Client: The site on this target, a LAGLIDADG endonuclease from Gigaspora, mixes greasy side chains with hydroxyls, backbone groups and carboxylates. How does a minibinder cover the greasy parts without stranding the polar ones away from water?

Target: MSVNNAMMPLQGYIVWRSLATSTYEDITLEFVKNHLGLYYIKYMETFVIFTIPNVGEILNIRDGSTVTPNCFILFRREVRLCISSIGLRIGRTALSRHMSNIWQDLRINEPNLVDLFREVANNAARTFNDQRLRIRLIDGSHL

Starting binder: SIKEEARKVLEQIEALAPKASPQYANKIPDSRILFVEMQGMTKKRHLLLVLETFQEVLALLRADQ

Here is the predicted structure of the unmutated complex.
Amino acid sequence: MSVNNAMMPLQGYIVWRSLATSTYEDITLEFVKNHLGLYYIKYMETFVIFTIPNVGEILNIRDGSTVTPNCFILFRREVRLCISSIGLRIGRTALSRHMSNIWQDLRINEPNLVDLFREVANNAARTFNDQRLRIRLIDGSHL
Amino acid sequence: SIKEEARKVLEQIEALAPKASPQYANKIPDSRILFVEMQGMTKKRHLLLVLETFQEVLALLRADQ
Repeated sequence: MSVNNAMMPLQGYIVWRSLATSTYEDITLEFVKNHLGLYYIKYMETFVIFTIPNVGEILNIRDGSTVTPNCFILFRREVRLCISSIGLRIGRTALSRHMSNIWQDLRINEPNLVDLFREVANNAARTFNDQRLRIRLIDGSHL
Repeated sequence: SIKEEARKVLEQIEALAPKASPQYANKIPDSRILFVEMQGMTKKRHLLLVLETFQEVLALLRADQ
């Protein structure tokens, strides 16, 4: 058994596991995973790291809203940030088609990631509601 | 900084690399590439993910010996 490829830095990431692919209006987006377990959005030869937002970040995106985003809205927002970071412009309808296709594939091929988004969305909702309860109790104490 | 802490963990990973079992061999080149990618990151969440990833690789290599 040989492990000599560990001494060959020119190879880069050896294998990308494709978790989702969406092609629409001549744009192909892929959601991929490397050997370190990290997720990326792939467009052509460009890879953009994809991560799950934390509760603090989710609570900060709620300008003017009375609720926190659900798990799909959080996922869509993160993918939109990834594609914007590489200057890729996609129309609203095409973006919506891509997001739906990718989310459906991930529910099948990487359900643990979907569960993590669900969990963080639920945790953000609980934290938001707890903060609202504390505010209401403080206001009542002025009586 | 988070980048400096990741560099320190990567140095420890590199020190264990010559004795790594075959099942972990690919993680070392991938960690080097990820560190290069990290230098262009600005978002704290991304930087912390890279650091955590390196810490996990280091833990696997230490348990492997």

Consultant: Each edit to the baseline, the best design so far, probes that balance. All structures and outcomes here are computed, with no experiment behind them. The 65-residue binder meets the site mainly through helices 2 and 3. I mark the target's residues as such; the rest are the binder's.

Client: The first round makes Glu37 to Met, Lys43 to Val and Val57 to Phe. Glu37 hydrogen-bonds to target Tyr40, while Lys43 and Val57 graze target Leu81 and Leu36, respectively. Will the binder engage more strongly?

Consultant: No, far less strongly, by prediction. No reliable pose emerges, so the blame cannot be assigned.

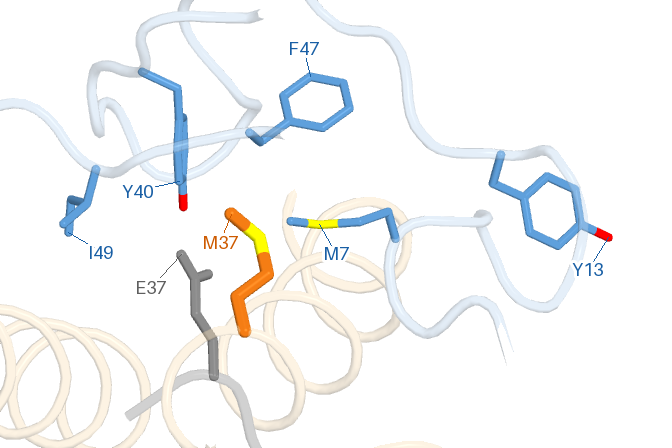
Glu37 to Met near target Tyr40 and Phe47, with the old side chain gray, the new one orange and target residues blue. Here and below, any dashes link polar atoms that lie close in one sampled model; only those that persist from model to model count as bonds in the text.

Client: Next come Pro22 to Trp, Arg32 to His and Arg45 to Val. Only Arg45, on helix 3, has steady contacts: it hydrogen-bonds to target Thr51, rests on target Ile52 and Pro53, and forms salt bridges with target Glu57 and Glu78. Do these edits favour binding?

Consultant: They heavily disfavour it in the model, which finds no convincing placement. Losing arginine's polar network is a plausible cause, though not isolated here.

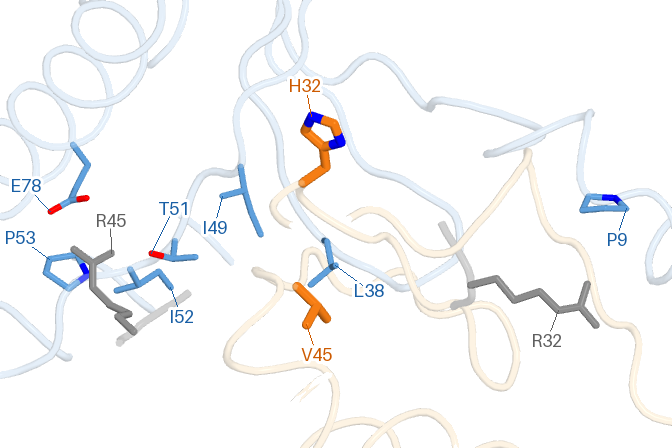
Arg45 to Val and Arg32 to His, laid onto the earlier pose, with target Thr51, Pro53 and Glu78.

Client: Val36, on helix 2, has no lasting target contact. Would binding be better or worse after Val36 to Glu?

Consultant: Much worse, the prediction says, with no dependable pose. The contacts don't explain why.

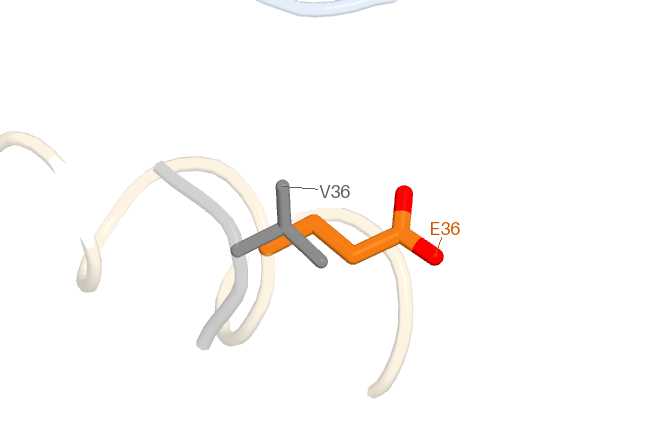
Val36 to Glu, with no target residue near enough to draw.

Client: Leu49, on helix 3, lies against target Leu38 and Thr51. Is the Leu49 to Lys variant tighter or looser than the baseline?

Consultant: Tighter, as modelled, and it becomes the baseline. Lys49 keeps those neighbours, while the pose shifts and His46 loses its hydrogen bond to target Thr51. Lysine's hydrocarbon stem can presumably replace leucine's packing, but that alone doesn't explain the gain.

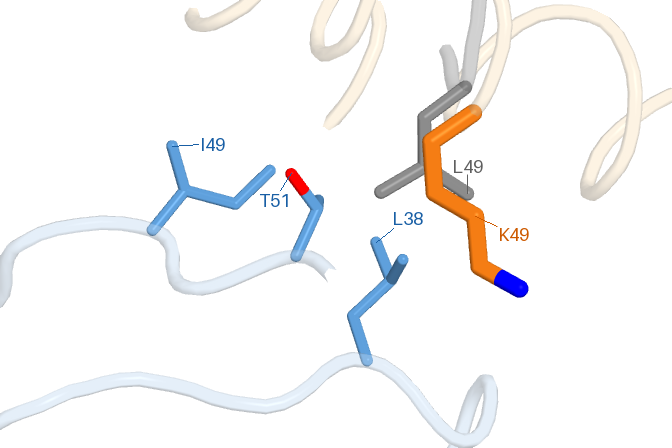
Leu49 to Lys beside target Leu38, Ile49 and Thr51.

Client: Glu37, on helix 2, both leans on and hydrogen-bonds to target Tyr40. Is Glu37 to Leu favourable?

Consultant: No, it is predicted to be very unfavourable. Leu37 touches target Met7 instead, and Pro29 meets target Tyr13. Leucine cannot accept a hydrogen bond, and in this setting the new contacts apparently fail to compensate.

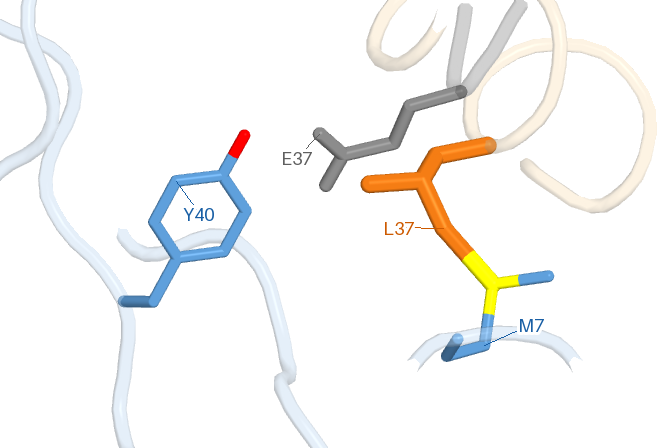
Glu37 to Leu with target Met7 and Tyr40.

Client: Suppose Glu37 to Leu comes with Lys19 to Asn and Ala59 to Glu, at positions lacking steady target contacts. What happens to binding?

Consultant: It is expected to weaken greatly. Leu37 lies against target Ala6, Met8 and Leu10, again without target Tyr40, and the other new residues stay out of the interface.

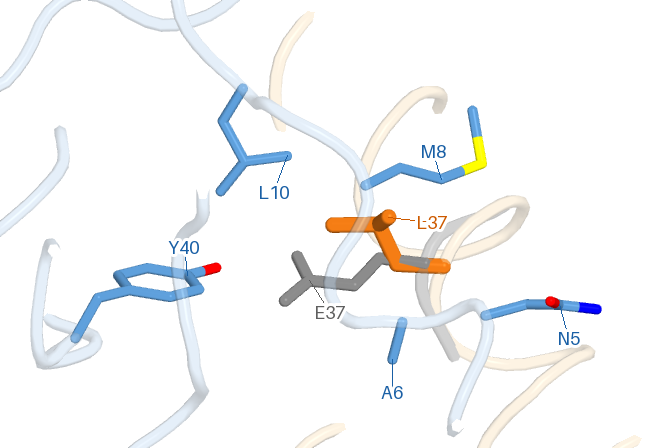
Glu37 to Leu among target Ala6, Met8, Leu10 and Tyr40.

Client: Arg45 still links target Thr51, Glu57 and Glu78. Will Arg45 to Lys let the binder engage more strongly?

Consultant: No, far less strongly in the model. Lys45 retains only the salt bridge to target Glu78. Glu37 also loses its hydrogen bond to target Tyr40, and His46 its packing on target Thr51. Charge alone seems insufficient: arginine's broad guanidinium can serve several partners at once.

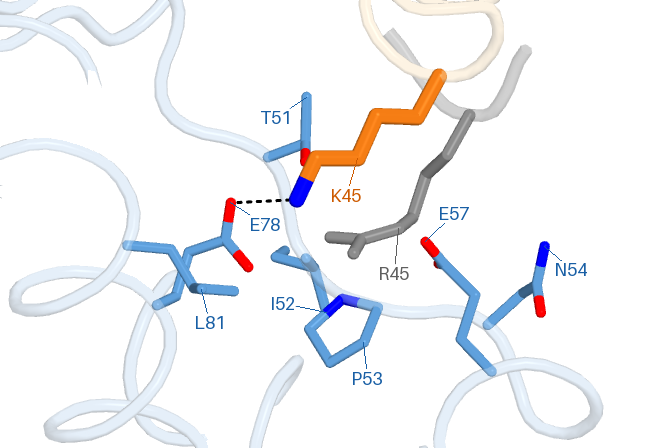
Arg45 to Lys with target Thr51, Glu57 and Glu78.

Client: Take Ala15 to Lys, Val36 to Glu and Glu37 to Leu, where only Glu37 has a regular partner, target Tyr40. Does this round favour binding or disfavour it?

Consultant: It strongly disfavours predicted binding. Leu37 meets target Leu10 and Phe47. His46 trades packing on target Thr51 for a hydrogen bond to the backbone of target Ile49, and Arg45 leaves target Ile52. The edits at 36 and 37 each fare badly alone, so either could contribute.

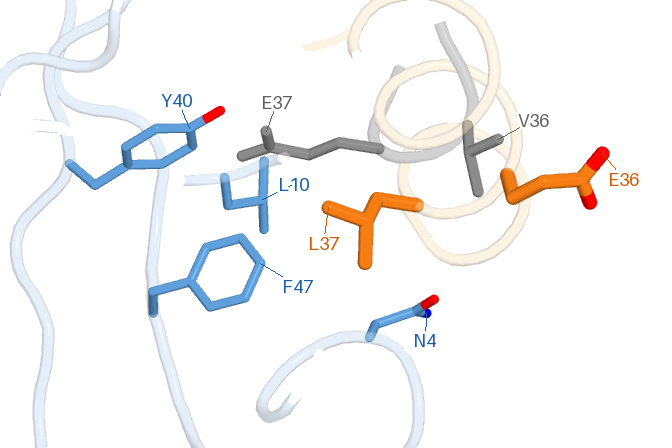
Glu37 to Leu and Val36 to Glu with target Leu10, Tyr40 and Phe47.

Client: Would binding be better or worse after Ala15 to Lys, Glu37 to Leu and Glu56 to Asn? Again, only Glu37 consistently touches the target.

Consultant: Far worse, according to the prediction. There is no trustworthy pose from which to read a cause.

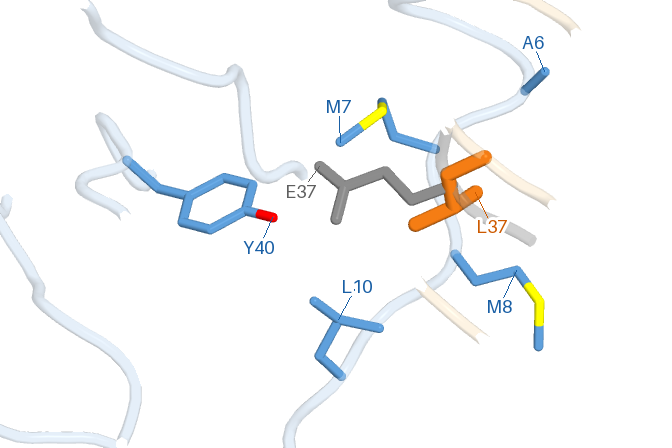
Glu37 to Leu near target Met7, Leu10 and Tyr40.

Client: Now Pro29 to Ala, Glu37 to Leu and His46 to Asp. Pro29 has no steady partner, Glu37 bonds to target Tyr40, and His46 rests on target Ile49 and Thr51. Tighter or looser?

Consultant: Tighter, as computed, and all three edits enter the baseline. Leu37 packs against target Met7 and Tyr40, and Ala29 brushes target Ile14. Asp46 stays on target Ile49 and hydrogen-bonds to target Thr51. Asp30 gains hydrogen bonds to target Trp16 and the backbone of target His35, plus contact with target Asn34.

Removing proline may relax helix 2, and leucine may suit position 37 when it can stay against the tyrosine ring. No single edit can take the credit.

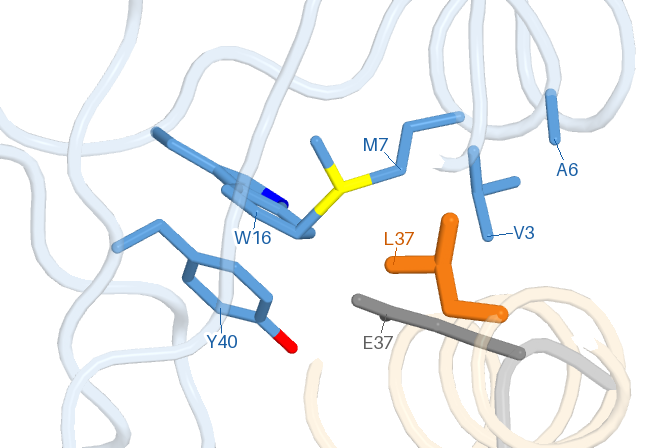
Glu37 to Leu with target Met7, Trp16 and Tyr40.

Client: Leu34, on helix 2, presses against target Leu38. Is Leu34 to Ala a favourable change?

Consultant: Yes, it is predicted to be favourable, and it is carried forward. Ala34 only skims target Leu36, Leu38 and Tyr40, while Leu37 lets go of target Met7. Perhaps a smaller side chain lets the helix settle more comfortably against the target's strand.

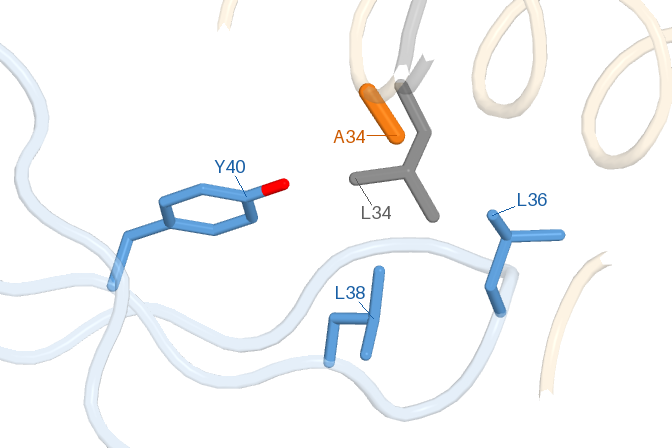
Leu34 to Ala facing target Leu36, Leu38 and Tyr40.

Client: Asp46, on helix 3, touches target Ile49 and hydrogen-bonds to target Thr51. Suppose the edit is Asp46 to Asn. What happens?

Consultant: Probably little change in modelled binding, so the baseline keeps Asp46. Asn46 makes the same contacts, suggesting that size and hydrogen bonding matter more here than charge.

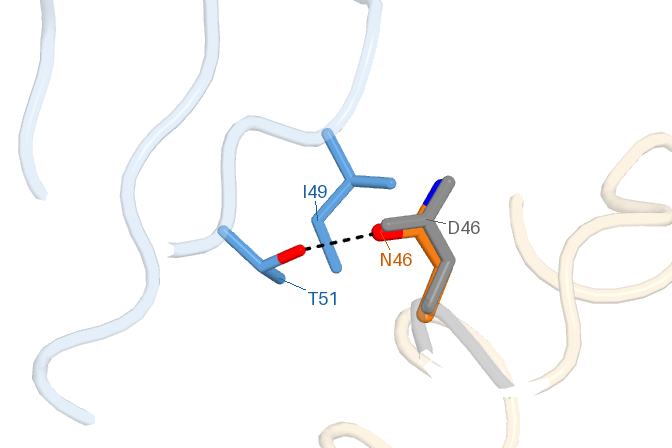
Asp46 to Asn beside target Ile49 and Thr51.

Client: Val50, also on helix 3, has only glancing contact with target Ile49. Will Val50 to Ala strengthen engagement?

Consultant: No, predicted binding is far weaker, with no credible pose. So faint a contact hardly explains that; valine may support the binder's own packing.

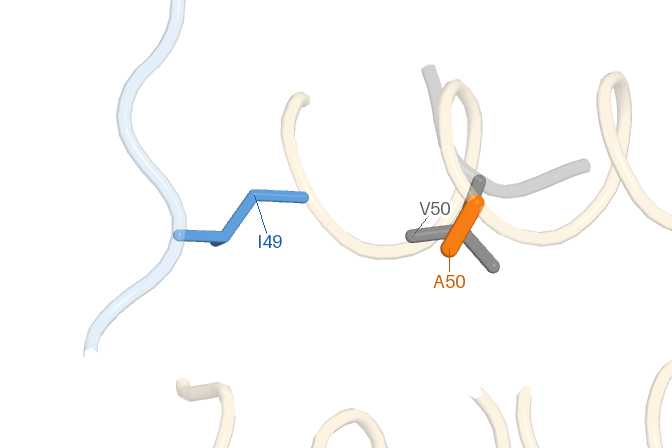
Val50 to Ala near target Ile49.

Client: Consider Ser31 to Glu, Met41 to Trp and Arg45 to Tyr. Ser31 grazes target Leu36, the loop residue Met41 covers target Ile49, and Arg45 holds its polar network. Is binding favoured?

Consultant: It is sharply disfavoured in the prediction, and the binder's placement is uncertain. Tyrosine cannot replace arginine's salt bridges, a likely cause, although the other edits may also hurt.

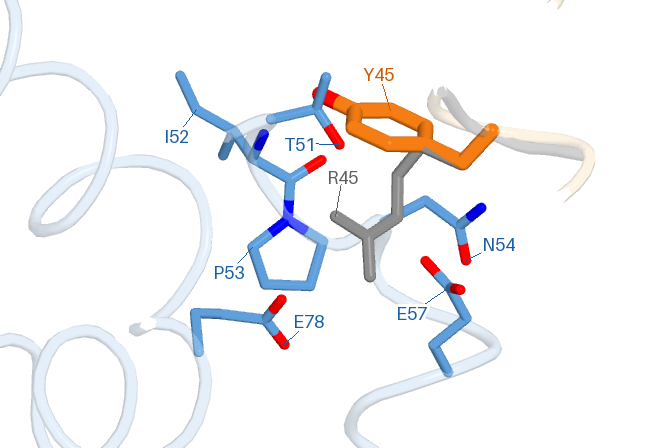
Arg45 to Tyr, laid onto the earlier pose, with target Thr51, Glu57 and Glu78.

Client: Ile33, on helix 2, sits against target Trp16. Better or worse after Ile33 to Phe?

Consultant: Neither; computed binding is similar, and Ile33 stays. Phe33 reaches target Leu10, Ile14, Trp16, Tyr40 and Phe47, but Leu37 loses target Phe47. The ring may partly take over its neighbour's packing, for no net gain.

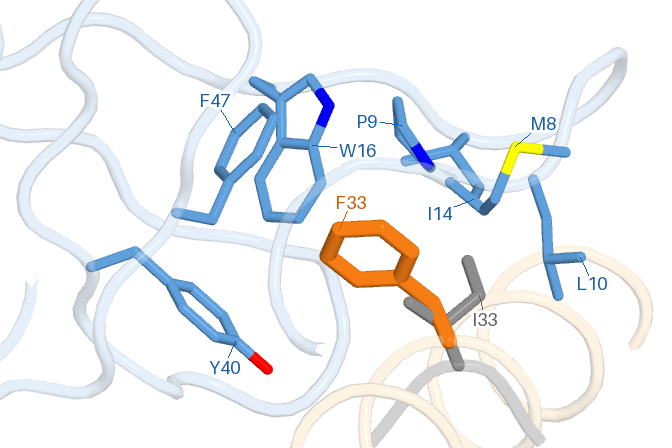
Ile33 to Phe among target Leu10, Ile14, Trp16, Tyr40 and Phe47.

Client: With Arg45 bridging target Thr51, Glu57 and Glu78, is the Arg45 to Gln variant tighter or looser?

Consultant: Much looser, by prediction. Gln45 hydrogen-bonds to target Asn54 and the backbone of target Ile52. Lys43 pairs with target Glu57, and Leu37 loses target Phe47. A neutral amide apparently cannot stand in for arginine between the carboxylates.

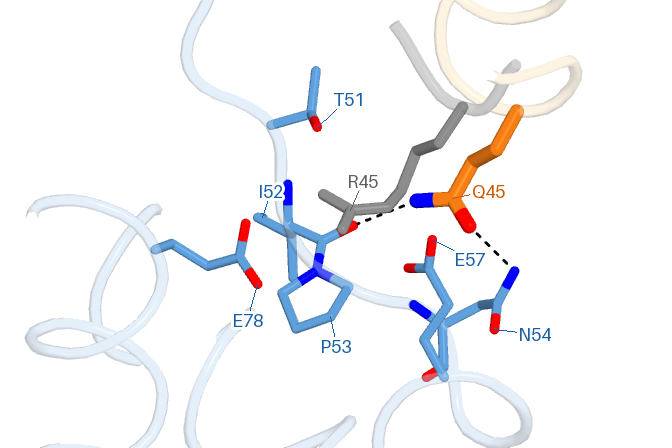
Arg45 to Gln with target Ile52, Asn54, Glu57 and Glu78.

Client: Which design comes out best overall?

Consultant: The one carrying Pro29 to Ala, Leu34 to Ala, Glu37 to Leu, His46 to Asp and Leu49 to Lys. It is predicted to bind far better than the start, with a confidently modelled interface.

Its sequence: SIKEEARKVLEQIEALAPKASPQYANKIADSRIAFVLMQGMTKKRDLLKVLETFQEVLALLRADQ

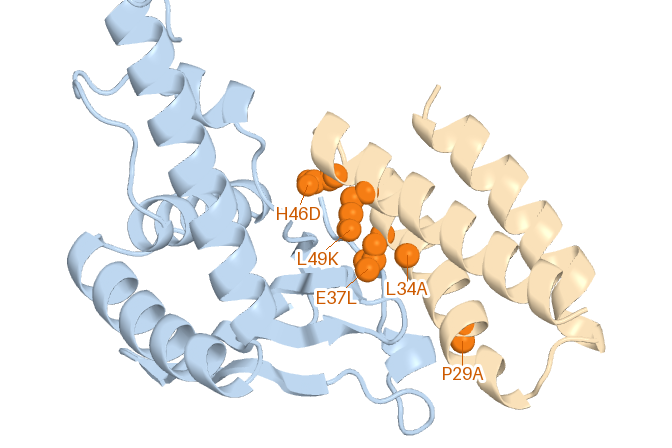
The final complex, with the target pale blue, the binder pale orange and side chains that differ from the start as orange spheres.

Client: So what does this target want from a binder?

Consultant: The predictions most clearly favour Arg45, joining target Thr51 to target Glu57 and Glu78. Nearby, they favour a short hydrogen-bonding residue at 46, Asp or Asn, and Lys over Leu at 49. On helix 2, Asp30 bonds to target Trp16 and His35, and Lys27 to the backbone of target His35.

Between these polar anchors they favour modest packing: a small residue at 34, Ile or Phe at 33, Met41 on target Ile49, and Leu37 on target Tyr40 and Phe47. That leucine succeeds only alongside Ala29 and the change at 46. They argue against introducing it alone, replacing Arg45 even with lysine, putting Glu at 36, or trimming Val50 to Ala.